Student: What surface does this nanobody cover on its target, a nuclear transport factor 2 family protein from Actinomycetota?

The target sequence is: MGLETLQVHHRHPDSRWSTERSERARVAPVPTLPDGLSDHPARAASIASMTAVEAGNREEWLALFADDAVVQDPIGVSPLDPTGFGHRGKDAIASFYDSVIAPNVVRFAVRESWEAGVEVANVGRITTTMPDGTVVHTDGVFTYRLDDEGKVAALRAYWSIDRLTFG

The starting nanobody is: QVKLQESGGGLVQPGESLTLSCAVSVRNFSRMLLGWYRQAPGKQREMVASINISDITNYLDSVKGRFTVSRDNTKNTVKLQMNSLKPEDTAIYYCNAKQFKGTDLESYWGQGTQVTVSS

Folding the sequences together gives this model.
Amino acid sequence: MGLETLQVHHRHPDSRWSTERSERARVAPVPTLPDGLSDHPARAASIASMTAVEAGNREEWLALFADDAVVQDPIGVSPLDPTGFGHRGKDAIASFYDSVIAPNVVRFAVRESWEAGVEVANVGRITTTMPDGTVVHTDGVFTYRLDDEGKVAALRAYWSIDRLTFG
Amino acid sequence: QVKLQESGGGLVQPGESLTLSCAVSVRNFSRMLLGWYRQAPGKQREMVASINISDITNYLDSVKGRFTVSRDNTKNTVKLQMNSLKPEDTAIYYCNAKQFKGTDLESYWGQGTQVTVSS
């Protein structure tokens, strides 16, 4: 869908941003992204996903996913996915959000973003601050694949517990 | 069940060195995420150095180049080598270990060891 209202292009934020935010020097919760990214539906979905997570918008985040979507974060057997088969369907994805994402403050920094077909791969860092003040860094590749309706069918994250760092 | 005991603190002059050691009583030490934190009077506790399962380290900016964290999986110890000590490094130093319990990352703390760098 082309947005001729200029809402999610690389241009400056559109006029829908309130003057109150500008006057208080607040910046909308937006992940850190490299300059010059082209429009692409999967990239837009990935940005919406990261934005919803940074803002704590559970229902906005869940609404991005197809009913039969899968989240593998990380891919494979881990404490976050003991079977390694992924969080499949909206109930499992919601449980993952509530146990792993919602308790924490999460920030995304994407240094590269590459699109192909109906997919995007974002290379970057997730920084997670836990309630006790622990800061965890997750470096990896985070991929999103869309279905024919433009919903996220798969979110797959390439990282491992062994590579987590603290900072 | 996880017990941590720090040692090696003391009183030193500026520019001197100390080595802190932490003995960690746990079955799966090699799977623990380890670190050193410090707290000066009236200040918040801050992370000084960390070392993960793969020996990747991270440091507070003000100690980079002076402090080195290491782990010994055969002795179940984590150490902090502190060189070129400054009065600003005066604090109680705490050993920390983390492990997953389900989806939660649980922290365990030692009692702390005092480091005092005289001015």

Tutor: Mostly the loop that ends the target sequence, Ile161 to Gly167, which mixes hydrophobic and charged side chains, along with nearby residues such as Pro79, Leu80 and Met130. Numbering runs sequentially along each chain, with no antibody scheme. All structures and changes in binding here are computed, not measured.

Student: What does Ser50 to Asp do in the binder's CDR2?

Tutor: This variant is predicted to bind worse than the start. Serine hydrogen-bonds to the backbone of target Phe166. Aspartate does too, and also presses against that residue, but binder Asn58 stops packing there. The position may have little tolerance for extra bulk or charge.

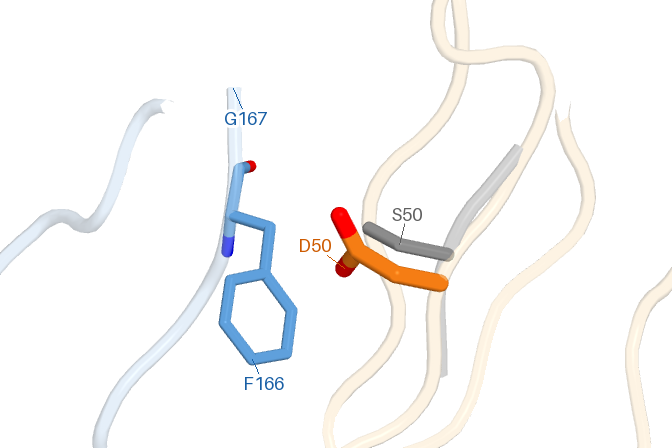
Binder Ser50 to Asp, with the old side chain gray, the new one orange, and target Phe166 and Gly167 blue. Throughout, dashed lines are the polar contacts of just the one model drawn; only those that persist from model to model count as bonds in the text.

Student: And Ser54 to Asp, in the same loop?

Tutor: That is also predicted to bind worse. Serine hydrogen-bonds to the backbone of target Asp162, while the new aspartate rests against that residue and bonds to it backbone to backbone. Bringing negative charges together is a plausible cost.

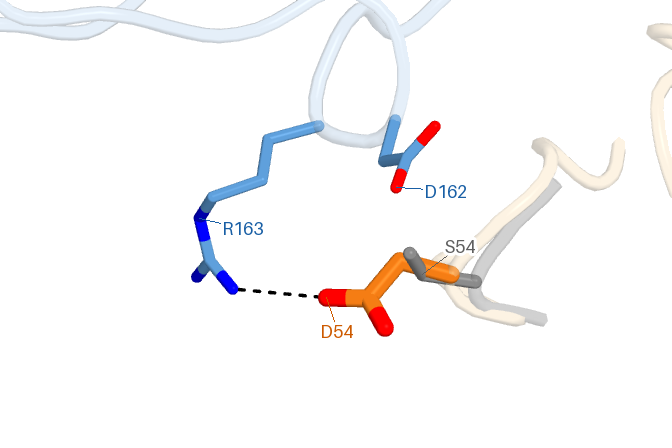
Binder Ser54 to Asp, beside target Asp162 and Arg163.

Student: What about Ser50 to Val?

Tutor: Predicted binding is worse than for the start. Valine touches target Phe166 but has no hydroxyl, and the hydrogen bond disappears. Binder Asn58 again loses its packing on Phe166, which suggests that serine fits better among these neighbours.

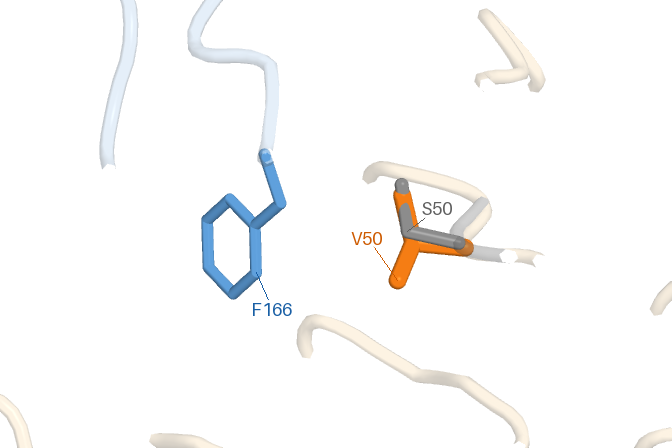
Binder Ser50 to Val, with target Phe166.

Student: How does Ser54 to His fare?

Tutor: It is predicted to bind far worse, so the starting design stays. Histidine lies against target Asp162 and Arg163 but gives up serine's hydrogen bond to the Asp162 backbone. The ring may be too bulky for this spot.

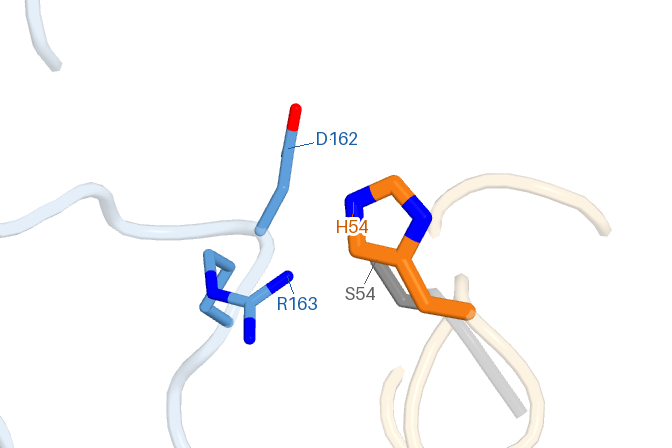
Binder Ser54 to His, near target Asp162 and Arg163.

Student: What happens with Ile56 to Glu, further along CDR2?

Tutor: The variant is predicted to bind better and becomes the best design so far. Isoleucine sits against target Thr165, whereas glutamate lies along target Arg163 and forms a salt bridge with it. That charge pairing apparently outweighs the hydrogen bonds lost from binder Ser50 and Asn52 to the target backbone at Phe166 and Asp162, respectively.

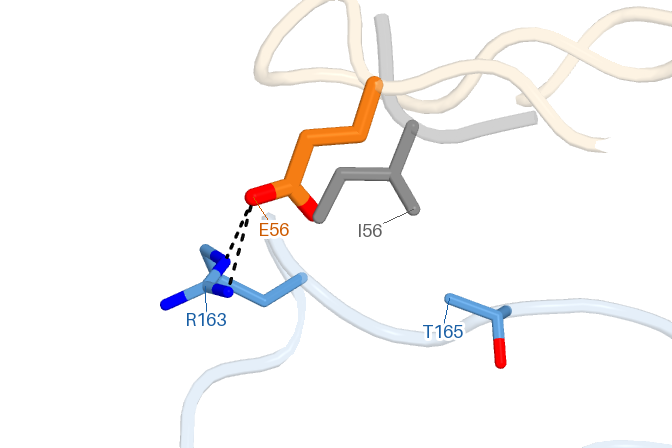
Binder Ile56 to Glu, with target Arg163 and Thr165.

Student: With Glu56 carried forward, what does Gly102 to Leu do in CDR3?

Tutor: It is predicted to bind worse. Glycine and leucine both only graze target Pro79, so the contacts don't explain the result.

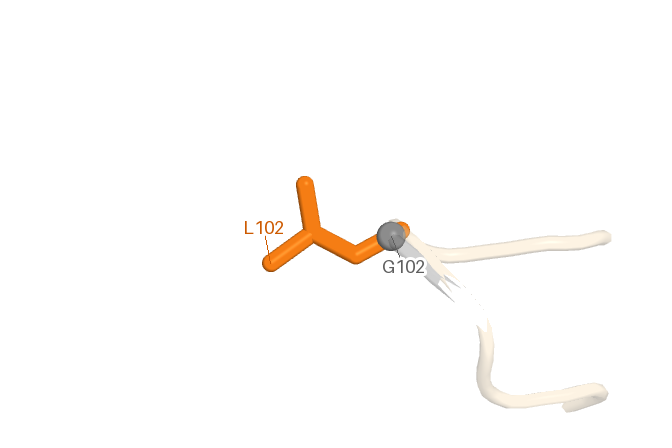
Binder Gly102 to Leu, with no target residue near enough to show.

Student: And Phe100 to Gln, also in CDR3?

Tutor: Far worse binding is predicted. Phenylalanine nestles against a hydrophobic patch made of target Pro79, Ile161 and Leu164. Glutamine still reaches Pro79 and Ile161 but loses Leu164, and its polar amide is probably a poor substitute for a broad nonpolar ring.

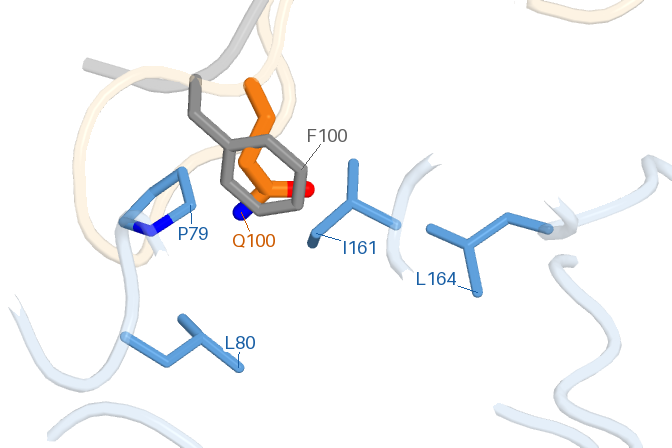
Binder Phe100 to Gln, among target Pro79, Leu80, Ile161 and Leu164.

Student: In CDR1, what comes of Arg31 to Lys?

Tutor: It is predicted to bind about as well as the best design so far, which keeps its arginine. Arg31 forms a salt bridge with target Asp162, while lysine makes no lasting contact with the target. That particular bridge therefore seems to contribute little.

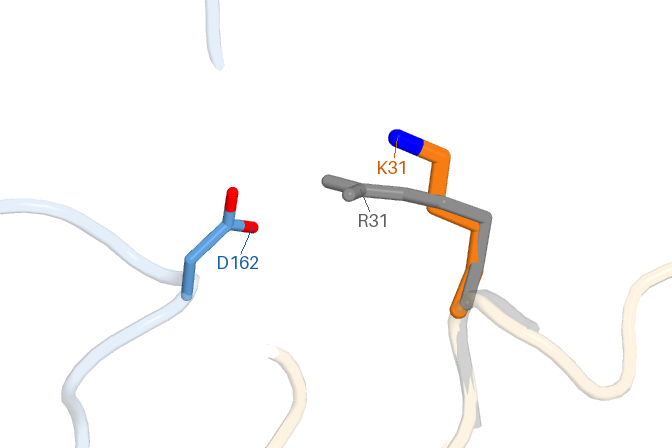
Binder Arg31 to Lys, with target Asp162.

Student: How about Phe100 to Met?

Tutor: This one is predicted to bind worse. Like glutamine, methionine holds on to target Pro79 and Ile161 and loses Leu164, although binder Leu33 now touches that leucine. Being hydrophobic may make methionine less costly than glutamine, but a flexible chain seems unable to cover the patch as the ring does.

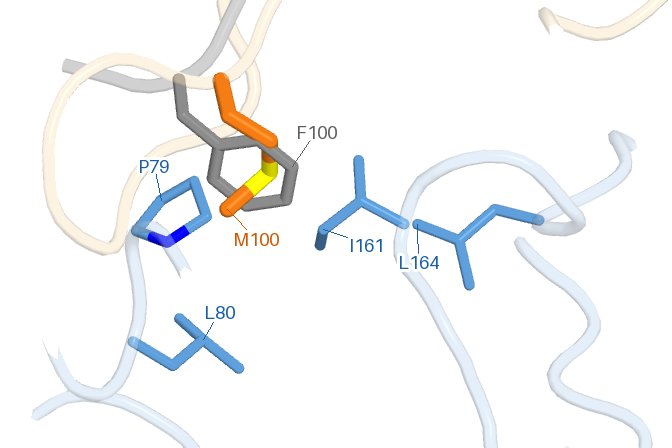
Binder Phe100 to Met, among target Pro79, Leu80, Ile161 and Leu164.

Student: What does Glu56 to Val do?

Tutor: Predicted binding gets worse, so Glu56 stays. Valine settles against target Thr165, as isoleucine does, and the salt bridge and packing with target Arg163 vanish. A backbone hydrogen bond between binder Ser54 and target Asp162 goes too. This supports the idea that charge pairing is worth more here than a hydrophobic contact.

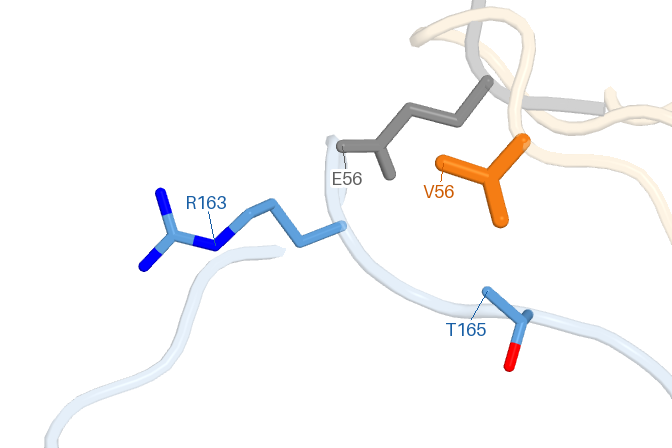
Binder Glu56 to Val, with target Arg163 and Thr165.

Student: What about Ile53 to His, in CDR2?

Tutor: The variant is predicted to bind far worse. Isoleucine leans on target Asp162, and histidine keeps that contact and adds a hydrogen bond. However, Asp162 loses its salt bridge with binder Arg31 and its backbone bond with binder Ser54. A mostly neutral histidine may be poor compensation, though the contacts leave the size of the drop unexplained.

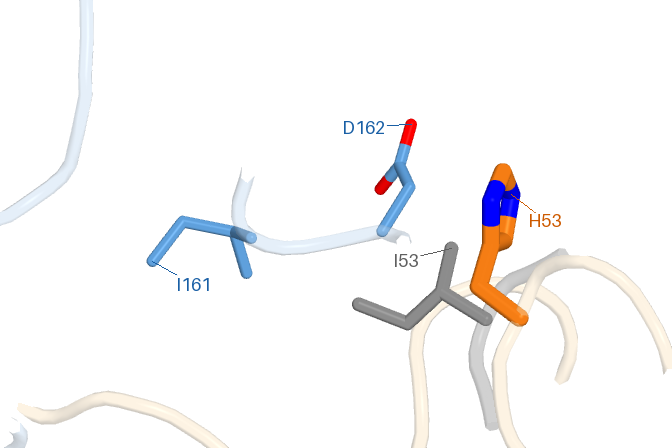
Binder Ile53 to His, beside target Ile161 and Asp162.

Student: And Ile53 to Arg?

Tutor: That is predicted to bind better, making it the best design so far. Arginine packs against target Asp162 as isoleucine does, adding a salt bridge and a hydrogen bond between their backbones. Binder Asn52 also comes to rest on Asp162. Binder Arg31 loses its bridge and Ser54 a hydrogen bond to the Asp162 backbone, but unlike histidine, arginine supplies a full positive charge, which probably accounts for the difference.

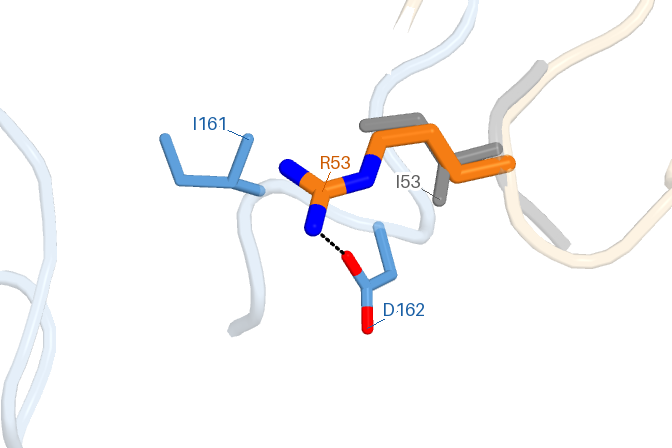
Binder Ile53 to Arg, beside target Ile161 and Asp162.

Student: Keeping Arg53 and Glu56, what happens with Asn52 to Trp in CDR2?

Tutor: The prediction is far worse binding. Asparagine lies against target Asp162 and Arg163 and hydrogen-bonds to the Leu164 backbone. Tryptophan instead meets target Ile161 and Phe166, and the nanobody shifts position. Binder Glu56 and Thr103 gain contacts with target Thr165 and Ser99, respectively, but binder Met47 and Ser50 lose their packing on target Gly167 and Phe166, and Arg53 loses its backbone bond. The large ring likely cannot fit without disturbing its neighbours.

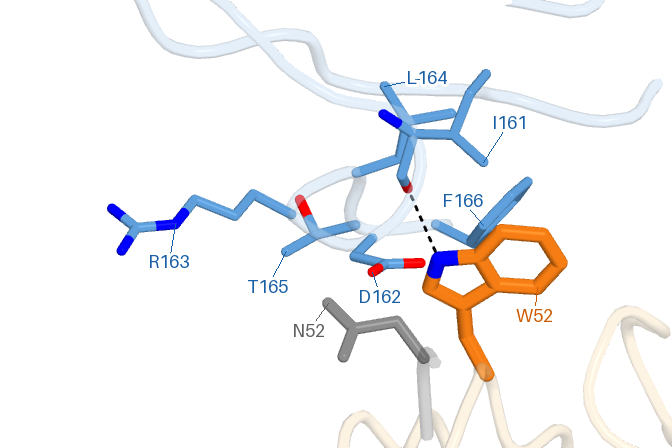
Binder Asn52 to Trp, along target residues Ile161 to Phe166.

Student: How does Leu33 to Tyr fare in CDR1?

Tutor: It is predicted to bind better, and joins Arg53 and Glu56 in the best design so far. Leucine touches target Phe166. Tyrosine keeps that contact, extends to target Leu164 and hydrogen-bonds to the Ile161 backbone. Binder Ser50 regains its bond to the Phe166 backbone, while target Asp162 loses its packing with binder Asn52 and its backbone bond with Ser54. A ring tipped with a hydroxyl seems well matched to hydrophobic side chains beside an accessible backbone.

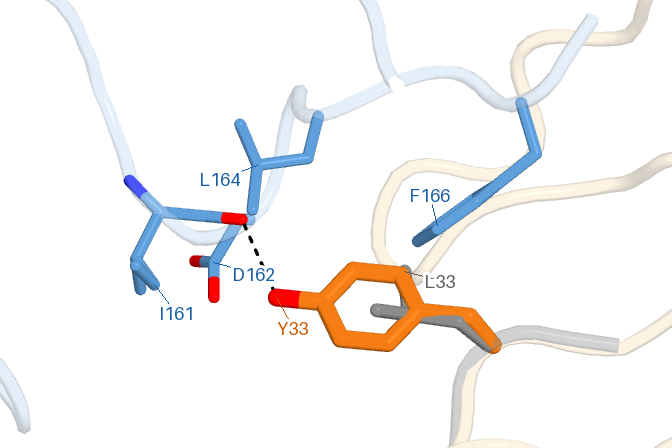
Binder Leu33 to Tyr, with the old binder overlaid on the new pose, near target Ile161, Asp162, Leu164 and Phe166.

Student: On that design, what does Ser50 to Arg do?

Tutor: It is predicted to bind far worse, so serine stays. Arginine keeps serine's packing and hydrogen bond at target Phe166 and reaches Thr165, and binder Ser54 recovers its backbone bond to target Asp162. Yet binder Met47 comes away from target Gly167, and binder Asn58 loses its hydrogen bond to the Phe166 backbone. Aspartate, valine and arginine all disturb Asn58, which points to crowding.

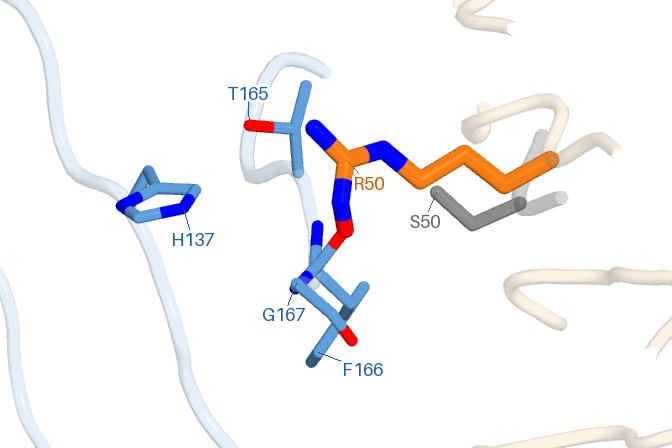
Binder Ser50 to Arg, with target His137, Thr165, Phe166 and Gly167.

Student: Which design is best overall?

Tutor: The one combining the mutations Leu33 to Tyr, Ile53 to Arg and Ile56 to Glu. It is predicted to bind far better than the start, and its interface is modelled with confidence.

Its sequence is: QVKLQESGGGLVQPGESLTLSCAVSVRNFSRMYLGWYRQAPGKQREMVASINRSDETNYLDSVKGRFTVSRDNTKNTVKLQMNSLKPEDTAIYYCNAKQFKGTDLESYWGQGTQVTVSS

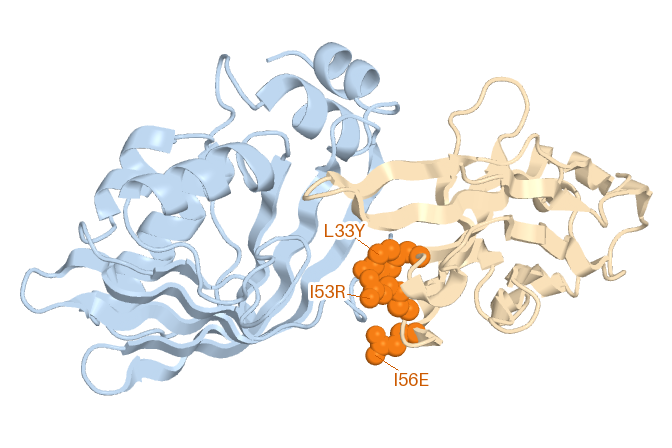
The whole final complex, with the target pale blue, the binder pale orange, and binder Tyr33, Arg53 and Glu56 as orange spheres.

Student: So what does this target want from a binder?

Tutor: The predictions favor opposite charges facing the target's Asp162 and Arg163, supplied by binder Arg53 and Glu56. They favor aromatic rings on its hydrophobic surface, with binder Phe100 over Pro79, Ile161 and Leu164, and binder Tyr33 over Leu164 and Phe166 while bonding to the backbone. Small polar binder residues, Ser50, Asn52 and Asn58, hydrogen-bond along that backbone. Binder Met47, Lys98, Thr103 and Leu105 complete the interface, though no variant tests them or Asn58.

In the binder, the predictions argue against enlarging Ser50, Asn52 or Ser54, giving up the ring at 100, or placing histidine at 53, a branched hydrophobic residue at 56 or leucine at 102. They also suggest weighing each new contact against what its neighbours lose.